A nanobody on a charged, ridged face of a TPP-binding domain

The target is a thiamine pyrophosphate enzyme TPP-binding domain-containing protein from Chloroflexota. The site sets a mixed chemical problem. Target strand residues Ala130, Leu131 and Val133, with Trp153 nearby, offer greasy surface, but charge surrounds them: Arg123, Lys129, Arg132, Arg135, Arg145 and Arg158 on one side of the ledger, Glu134, Glu138 and Glu141 on the other. A binder has to cover the first without mismatching the second.

The binder is a nanobody that reaches this face mainly through CDR2 and CDR3. Both chains are numbered sequentially from their first residue. Structures and effects on binding alike are computed, read from a structure prediction model's scoring of the interface; none is measured.

Target sequence: MDRFEATQWLVAHLTDQPVISNLGPATGDLFVAGDRPLNFYMWGALGVTSAVGLGVALATPDRKVLILDGDGSLLMGLGTLATIADQAPKNLVHIVWDNSQWAETGGQPTHTATVADLAAIARGAGVGKALRVERLEEFQEAVRRALQEDGPWCIVARIQERGRKGFPPNEPEANLLTFRRALKSS

Starting nanobody, the first template: QVQLVESGGGLVQAGGSLRLSCAASGLTNIFAATGWFRQAPGKEREFVAAILSEDFTFYADSVKGRFTISRDNSKNTQYLQMNSLKPEDTAVYYCAASRIASWSDLEEYDYWGQGTQVTVSS

Modelled complex:
């Protein structure tokens, strides 16, 4: 599927849900699709996006929290899946863009191109609502379910393309302040 | 060797109910998803329902609220309870299994039963 088209649809179906996005093309696509006070863009850190998203979900249990993760970033932080399963945050929706490459490092192949099945790994770590989607219609249905039903959800979306859209300003401190205020005023 | 065998198909009047069964044999612990597809005459095979775990199920929009998928792991059997049947539900129903945690993508399902006919008369 096309990640930007999926991201455009996603933003059109969000209201009060915080989104934590992985560094790289996922952040670019999210920013262009719809910059919101509730978007937090991960700058400079690979492998920690899911852990930050878990922390936000635990702190704001009364609303859904979405993670837009990369396959390479999740592979660097697989231990977080076990913590997600143990904490069992009902409001967590973990979306993983799987293109079998590390776009942040110049498109190097990831382990998902050969043997790693991130949805199977998430299930093995104890995330019961883990699945793989190949088509946009499947992604849309999985997300509609995840926004209405208890998680934690892990939706591994197979993508064919890199994002080619704009990018948020490199102002992570301003983003953090805006995001924190938006979490508190809701 | 993995085998899937459907049963419980037949003729039923509109508004009636049927329960389909799918008995699995062989190395069944490798399945990440199991489900049902159907094919009406002259149409393509379409998704009906899938189960990835006891509380993790998916349904086609045309069957939501009428059909229920379940699984009995002690018998290596999955079930499709079909209620409020309509003539448009008439099809051959296929049991399927996937090693990948996919649900509606027909190409991700590697194991298939032979099919069982369901005919819903008006």

1. The first round makes the substitution F56L in CDR2. In the template, Phe56 lies against the target's Lys129, Ala130, Leu131 and Trp153. The change leaves predicted binding about level, and the template stays as it is. Leu56 keeps only the contact with Trp153. Both side chains are nonpolar, which may be why the narrower contact costs so little.

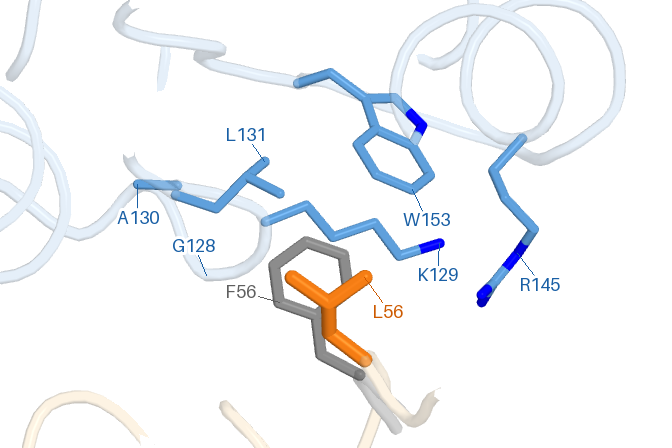
F56L, with the old side chain in gray, the new one in orange and target residues, including Lys129, Leu131 and Trp153, in blue. Throughout, dashed lines are the polar contacts of just the one model drawn; the text counts only contacts that most of the models share.

2. F56Y tests the same CDR2 position, where Phe56 covers Lys129, Ala130, Leu131 and Trp153 of the target. Tyrosine keeps the ring and adds a hydroxyl. It is a poorer predicted binder, so Phe56 is retained. The model does not place Tyr56 reliably, and no new contacts can be read. The added polarity may suit this largely greasy contact badly.

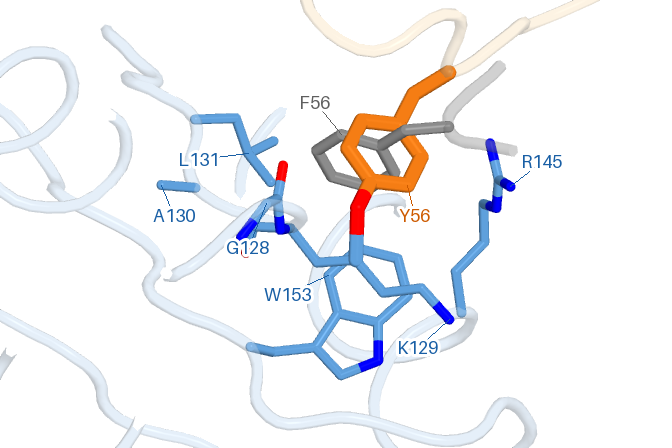
F56Y in CDR2, shown with target residues Lys129, Ala130, Leu131 and Trp153.

3. D105N alters CDR3. Asp105 makes a backbone hydrogen bond to the target's Glu138, while its acidic side chain sits near that same glutamate. The substitution is predicted to improve binding, and Asn105 enters the template. The backbone hydrogen bond remains, and binder Phe58 now also rests on target Arg145. A likely reason is that asparagine, close to aspartate in size, removes the repulsion between two negative charges.

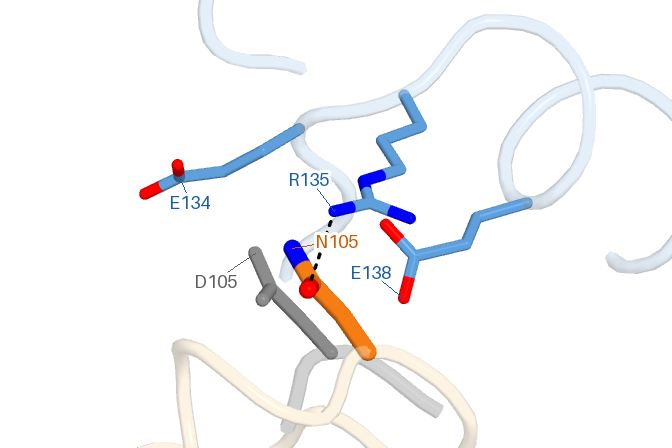
D105N in CDR3, shown with target residues Glu134, Arg135 and Glu138.

4. A32D places an acid in CDR1, where the template's Ala32 has only slight contact with the target's Arg123. The result is a large predicted loss, and Ala32 stays. Asp32 has no dependable modelled position. An acid near an arginine might be expected to help, so the contacts leave this outcome unexplained.

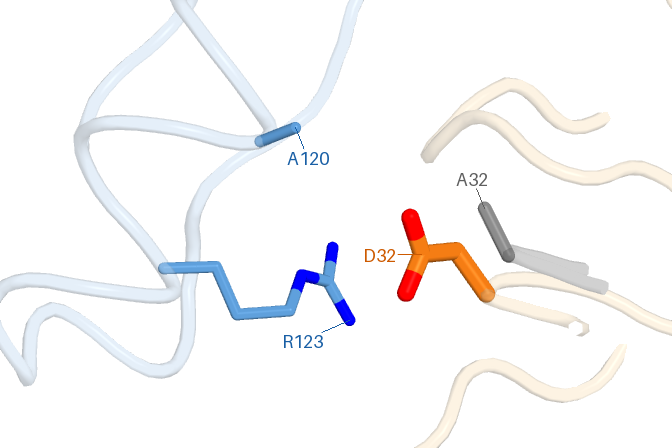
A32D in CDR1, shown with target residues Ala120 and Arg123.

5. F58V trims a CDR2 side chain. Phe58 packs against Leu131 and Arg145 of the target. Valine at this position is predicted to impair binding severely, and the template keeps Phe58. The new side chain cannot be located with confidence. Valine is smaller and has no aromatic ring, so it probably covers less of this surface.

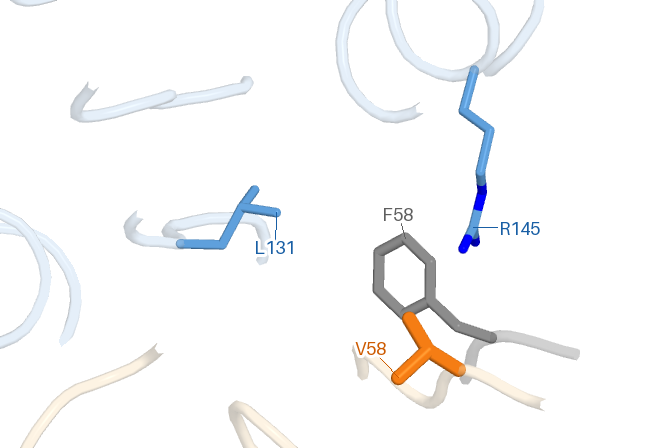
F58V in CDR2, shown with target residues Leu131 and Arg145.

6. T57Y enlarges the CDR2 residue between those two phenylalanines. Thr57 touches the target through a backbone hydrogen bond to Arg145. The exchange is predicted to be neutral, and the template is unchanged. Tyr57 makes the same backbone hydrogen bond. Because that contact does not use the side chain, the identity of the side chain plausibly matters little here.

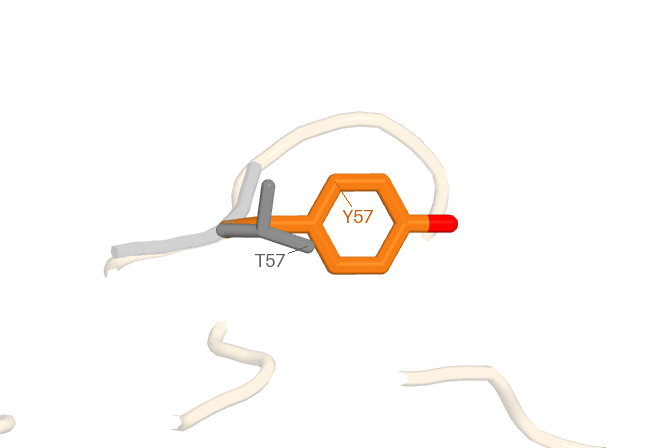
T57Y in CDR2, with no target residue close enough to be drawn.

7. This round pairs F56M in CDR2 with W103T in CDR3. In the current template Phe56 packs on the target's Lys129, Leu131 and Trp153, and Trp103 covers Leu131, Val133, Glu138 and Glu141. Together the two substitutions score far below the template, and neither is kept. Neither new residue is placed reliably. Threonine gives up much of tryptophan's bulk, which may contribute, but the pair does not show how the loss divides.

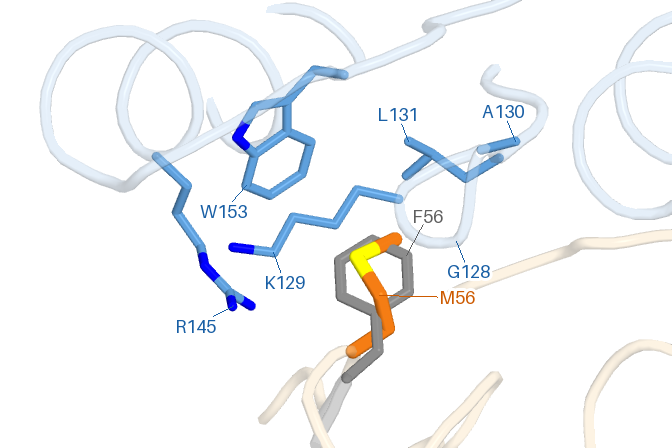
F56M in CDR2, shown with target residues Lys129, Leu131, Arg145 and Trp153.

8. F58L returns to the phenylalanine that packs on the target's Leu131 and Arg145, exchanging it for another greasy residue. The complex is predicted to be strongly destabilized, and Phe58 remains. No trustworthy contacts are modelled for Leu58. Leucine is nonpolar but not aromatic, as is valine, so the ring itself may be what this position needs.

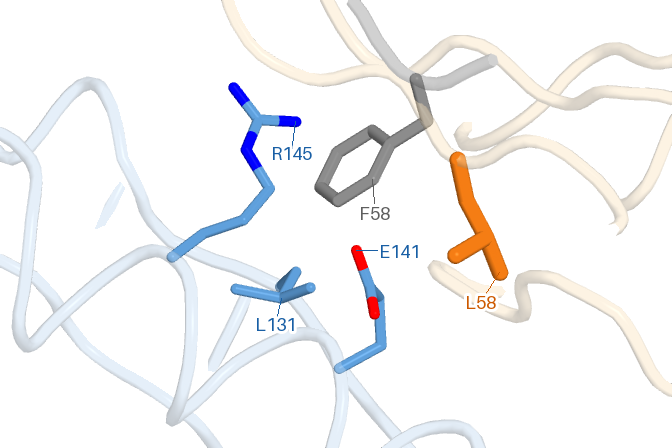
F58L in CDR2, shown with target residues Leu131, Glu141 and Arg145.

9. W103K puts a positive charge in CDR3, where Trp103 lies over the target's Leu131 and Val133 and beside Glu138 and Glu141. Lysine is a much poorer predicted binder, and the template keeps its tryptophan. Lys103 has no confident placement. Two nearby acids might seem to welcome a base, but charge apparently does not make up for the lost aromatic surface.

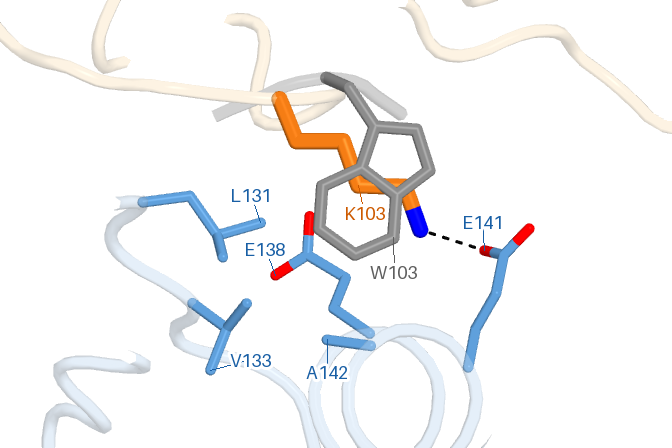
W103K in CDR3, shown with target residues Leu131, Val133, Glu138 and Glu141.

10. F58L appears again, now joined by I100L in CDR3. Phe58 packs on the target's Leu131 and Arg145, and Ile100 on Arg132. The double substitution brings a large predicted loss and is dropped. Neither leucine is modelled reliably. F58L alone already gives a loss of this kind, so it may account for the result; what I100L adds or subtracts remains unknown.

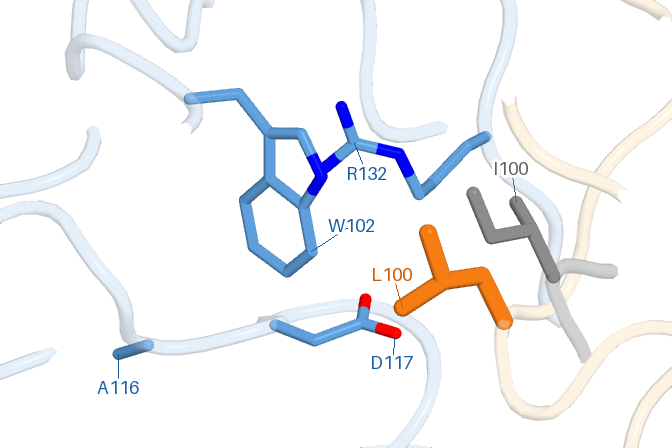
I100L in CDR3, shown with target residues Trp102, Asp117 and Arg132.

11. S102D adds an acid to CDR3. Ser102 lightly touches the target's Arg132 and Glu138. Predicted binding is essentially unmoved, and Ser102 stays in the template. Asp102 packs on Arg132 but also brings its negative charge close to Glu138. A favorable neighbor and an unfavorable one may roughly cancel.

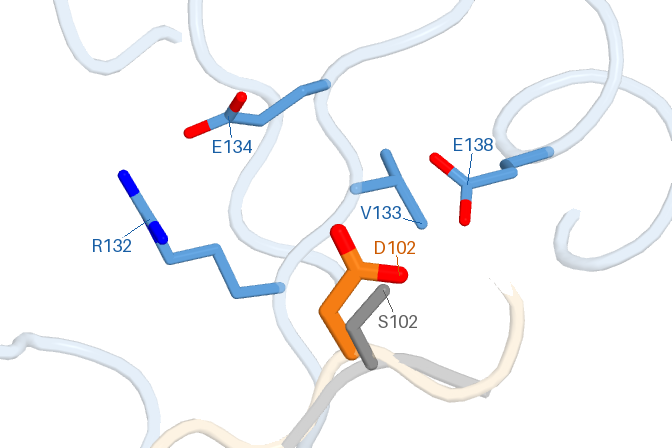
S102D in CDR3, shown with target residues Arg132, Glu134 and Glu138.

12. L52F in CDR2 and A101I in CDR3 are introduced together. Leu52 has slight contact with the target's Ala130 and Leu131; Ala101 packs on Leu131 and shares a hydrogen bond with Arg132, backbone to backbone. The pair scores below the template and is not adopted. Phe52 makes only light contact with Arg123 and Leu131. Ile101 keeps the hydrogen bond and spreads over Ala119, Ala120, Arg123 and Leu131. This wider contact does not explain the loss, which cannot be assigned to either substitution.

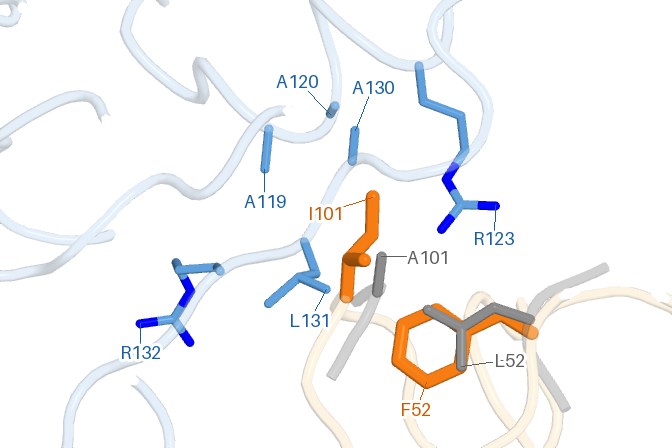
L52F and A101I, shown with target residues Ala119, Ala120, Arg123, Leu131 and Arg132.

13. A32Y revisits CDR1 with a large aromatic residue in place of the alanine that slightly touches the target's Arg123. The predicted effect is negligible, and Ala32 is retained. Yet Tyr32 gains much: packing on Ala119, Ala120 and Arg123, side-chain hydrogen bonds to the backbone of Ala119 and Ala130, and a backbone hydrogen bond to Arg123. Binder Leu52 also forms a backbone hydrogen bond to Arg123. Why these additions bring no predicted benefit is not evident from the contacts.

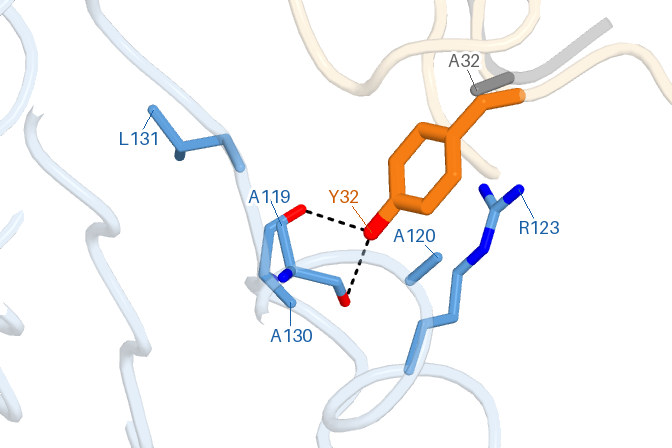
A32Y in CDR1, shown with target residues Ala119, Ala120, Arg123 and Ala130.

14. W103F exchanges one CDR3 aromatic for a smaller one. Trp103 packs on the target's Leu131, Val133, Glu138 and Glu141. The substitution yields a large predicted gain, and Phe103 joins Asn105 in the template. Phe103 keeps Leu131, Glu138 and Glu141 but gives up Val133, while binder Leu52 gains a backbone hydrogen bond to Arg123. The smaller ring may simply fit better while remaining aromatic.

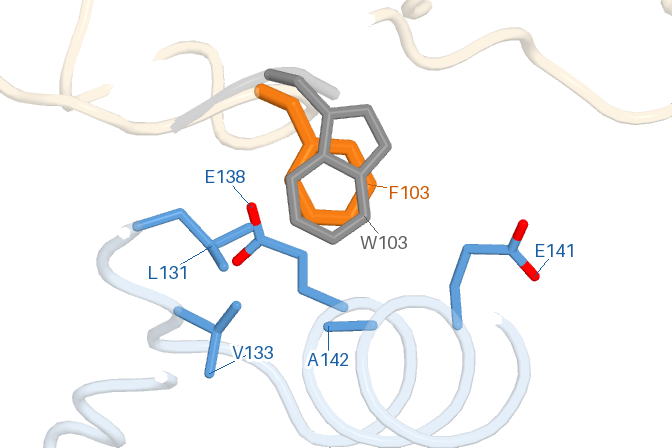
W103F in CDR3, shown with target residues Leu131, Val133, Glu138 and Glu141.

15. R99G and S104P change CDR3 together. Arg99 slightly touches the target's Asp117. Ser104 hydrogen-bonds to Glu138 through both its backbone and its side chain. The combination is predicted to impair binding badly, and the template keeps both original residues. Neither replacement is placed with confidence. Proline has no hydroxyl with which to replace serine's side-chain hydrogen bond, a plausible part of the cost, though the share due to R99G is unresolved.

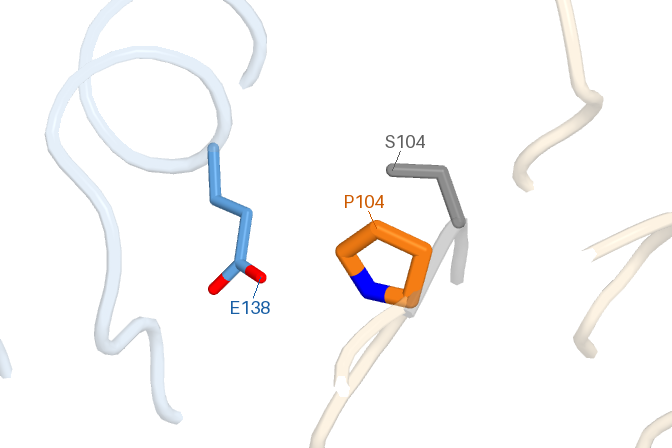
S104P in CDR3, shown with target residue Glu138.

16. F56W in CDR2 is combined with F103W in CDR3. Phe56 packs on the target's Lys129, Leu131 and Trp153, and Phe103 on Leu131, Glu138 and Glu141. The double substitution falls far below the template and is set aside. Neither tryptophan has a reliable modelled position. F103W undoes the change made in round 14, so a large loss is expected from it alone; the effect of F56W stays hidden.

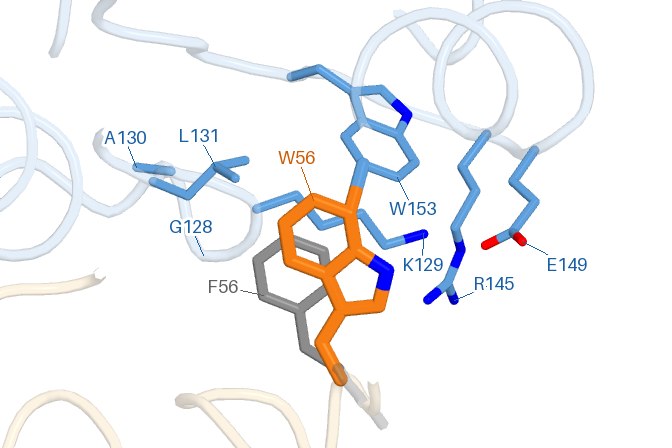
F56W in CDR2, shown with target residues Lys129, Leu131, Glu149 and Trp153.

17. E107D and E108R are made together in CDR3. Glu107 has slight contact with the target's Arg135. Glu108 forms a salt bridge with Arg132 but also lies near the like charge of Glu134. The pair is predicted to stabilize the complex, and both substitutions enter the template. Asp107 now forms a salt bridge with Arg135, and Arg108 packs on and forms a salt bridge with Glu134, although it sits near the positive Arg158. Better charge pairing is a likely reason, but the two contributions are not separated.

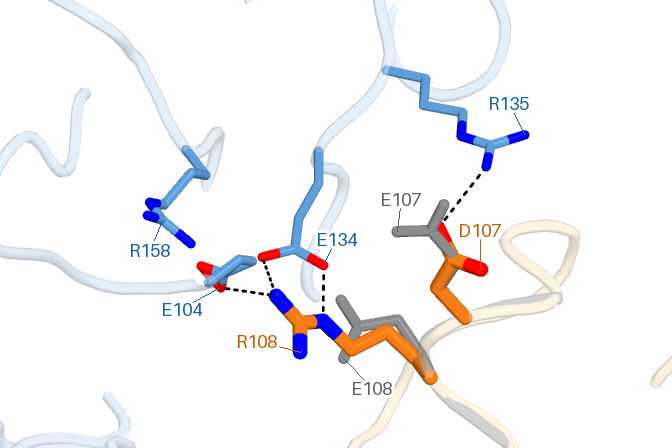
E107D and E108R, with the old binder laid onto the new pose, shown with target residues Glu104, Glu134, Arg135 and Arg158.

The best design overall is the template left by round 17. It carries D105N, W103F, E107D and E108R, and its predicted binding is far better than that of the starting nanobody.

Final nanobody: QVQLVESGGGLVQAGGSLRLSCAASGLTNIFAATGWFRQAPGKEREFVAAILSEDFTFYADSVKGRFTISRDNSKNTQYLQMNSLKPEDTAVYYCAASRIASFSNLDRYDYWGQGTQVTVSS

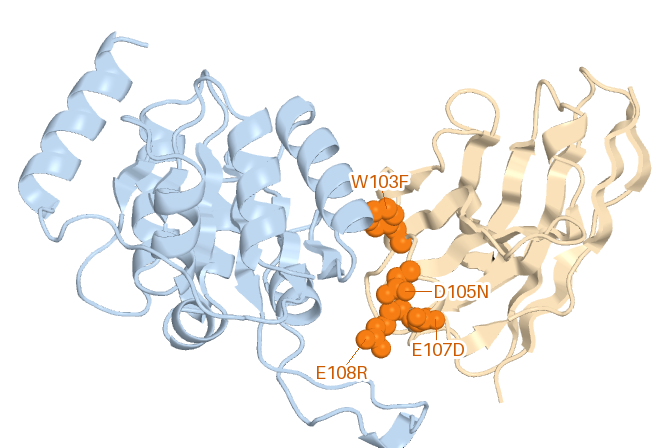
The whole final complex, with the target in pale blue, the binder in pale orange and the side chains that differ from the start as orange spheres.

What this target wants from a binder, as far as the predictions show, is aromatic surface in a few places and well-matched charge around it. Binder position 58 has the clearest demand: phenylalanine is favored against target Leu131 and Arg145, and both valine and leucine are predicted to cost a great deal. Position 103 also favors an aromatic side chain beside Leu131, Glu138 and Glu141, with phenylalanine well ahead of tryptophan and lysine far behind. Position 56 is more forgiving of nonpolar residues, since leucine roughly matches phenylalanine, but tyrosine is best avoided; methionine and tryptophan were tried there only in pairs.

Near Glu138, position 105 favors neutral asparagine over aspartate. At position 104, serine's hydrogen bonds to Glu138 look worth keeping, though proline was tested only alongside another change. At 107 and 108, an acid facing Arg135 and a base facing Glu134 are favored as a pair.

Elsewhere, side chains seem to matter less or less predictably. Position 57 contributes through its backbone and tolerates tyrosine. Position 102 accepts aspartate without benefit. Position 32 accepts tyrosine but not aspartate, for reasons the contacts do not reveal. Enlarging 52 and 101 together is disfavored despite added contact, a reminder that more touching does not ensure a better predicted binder.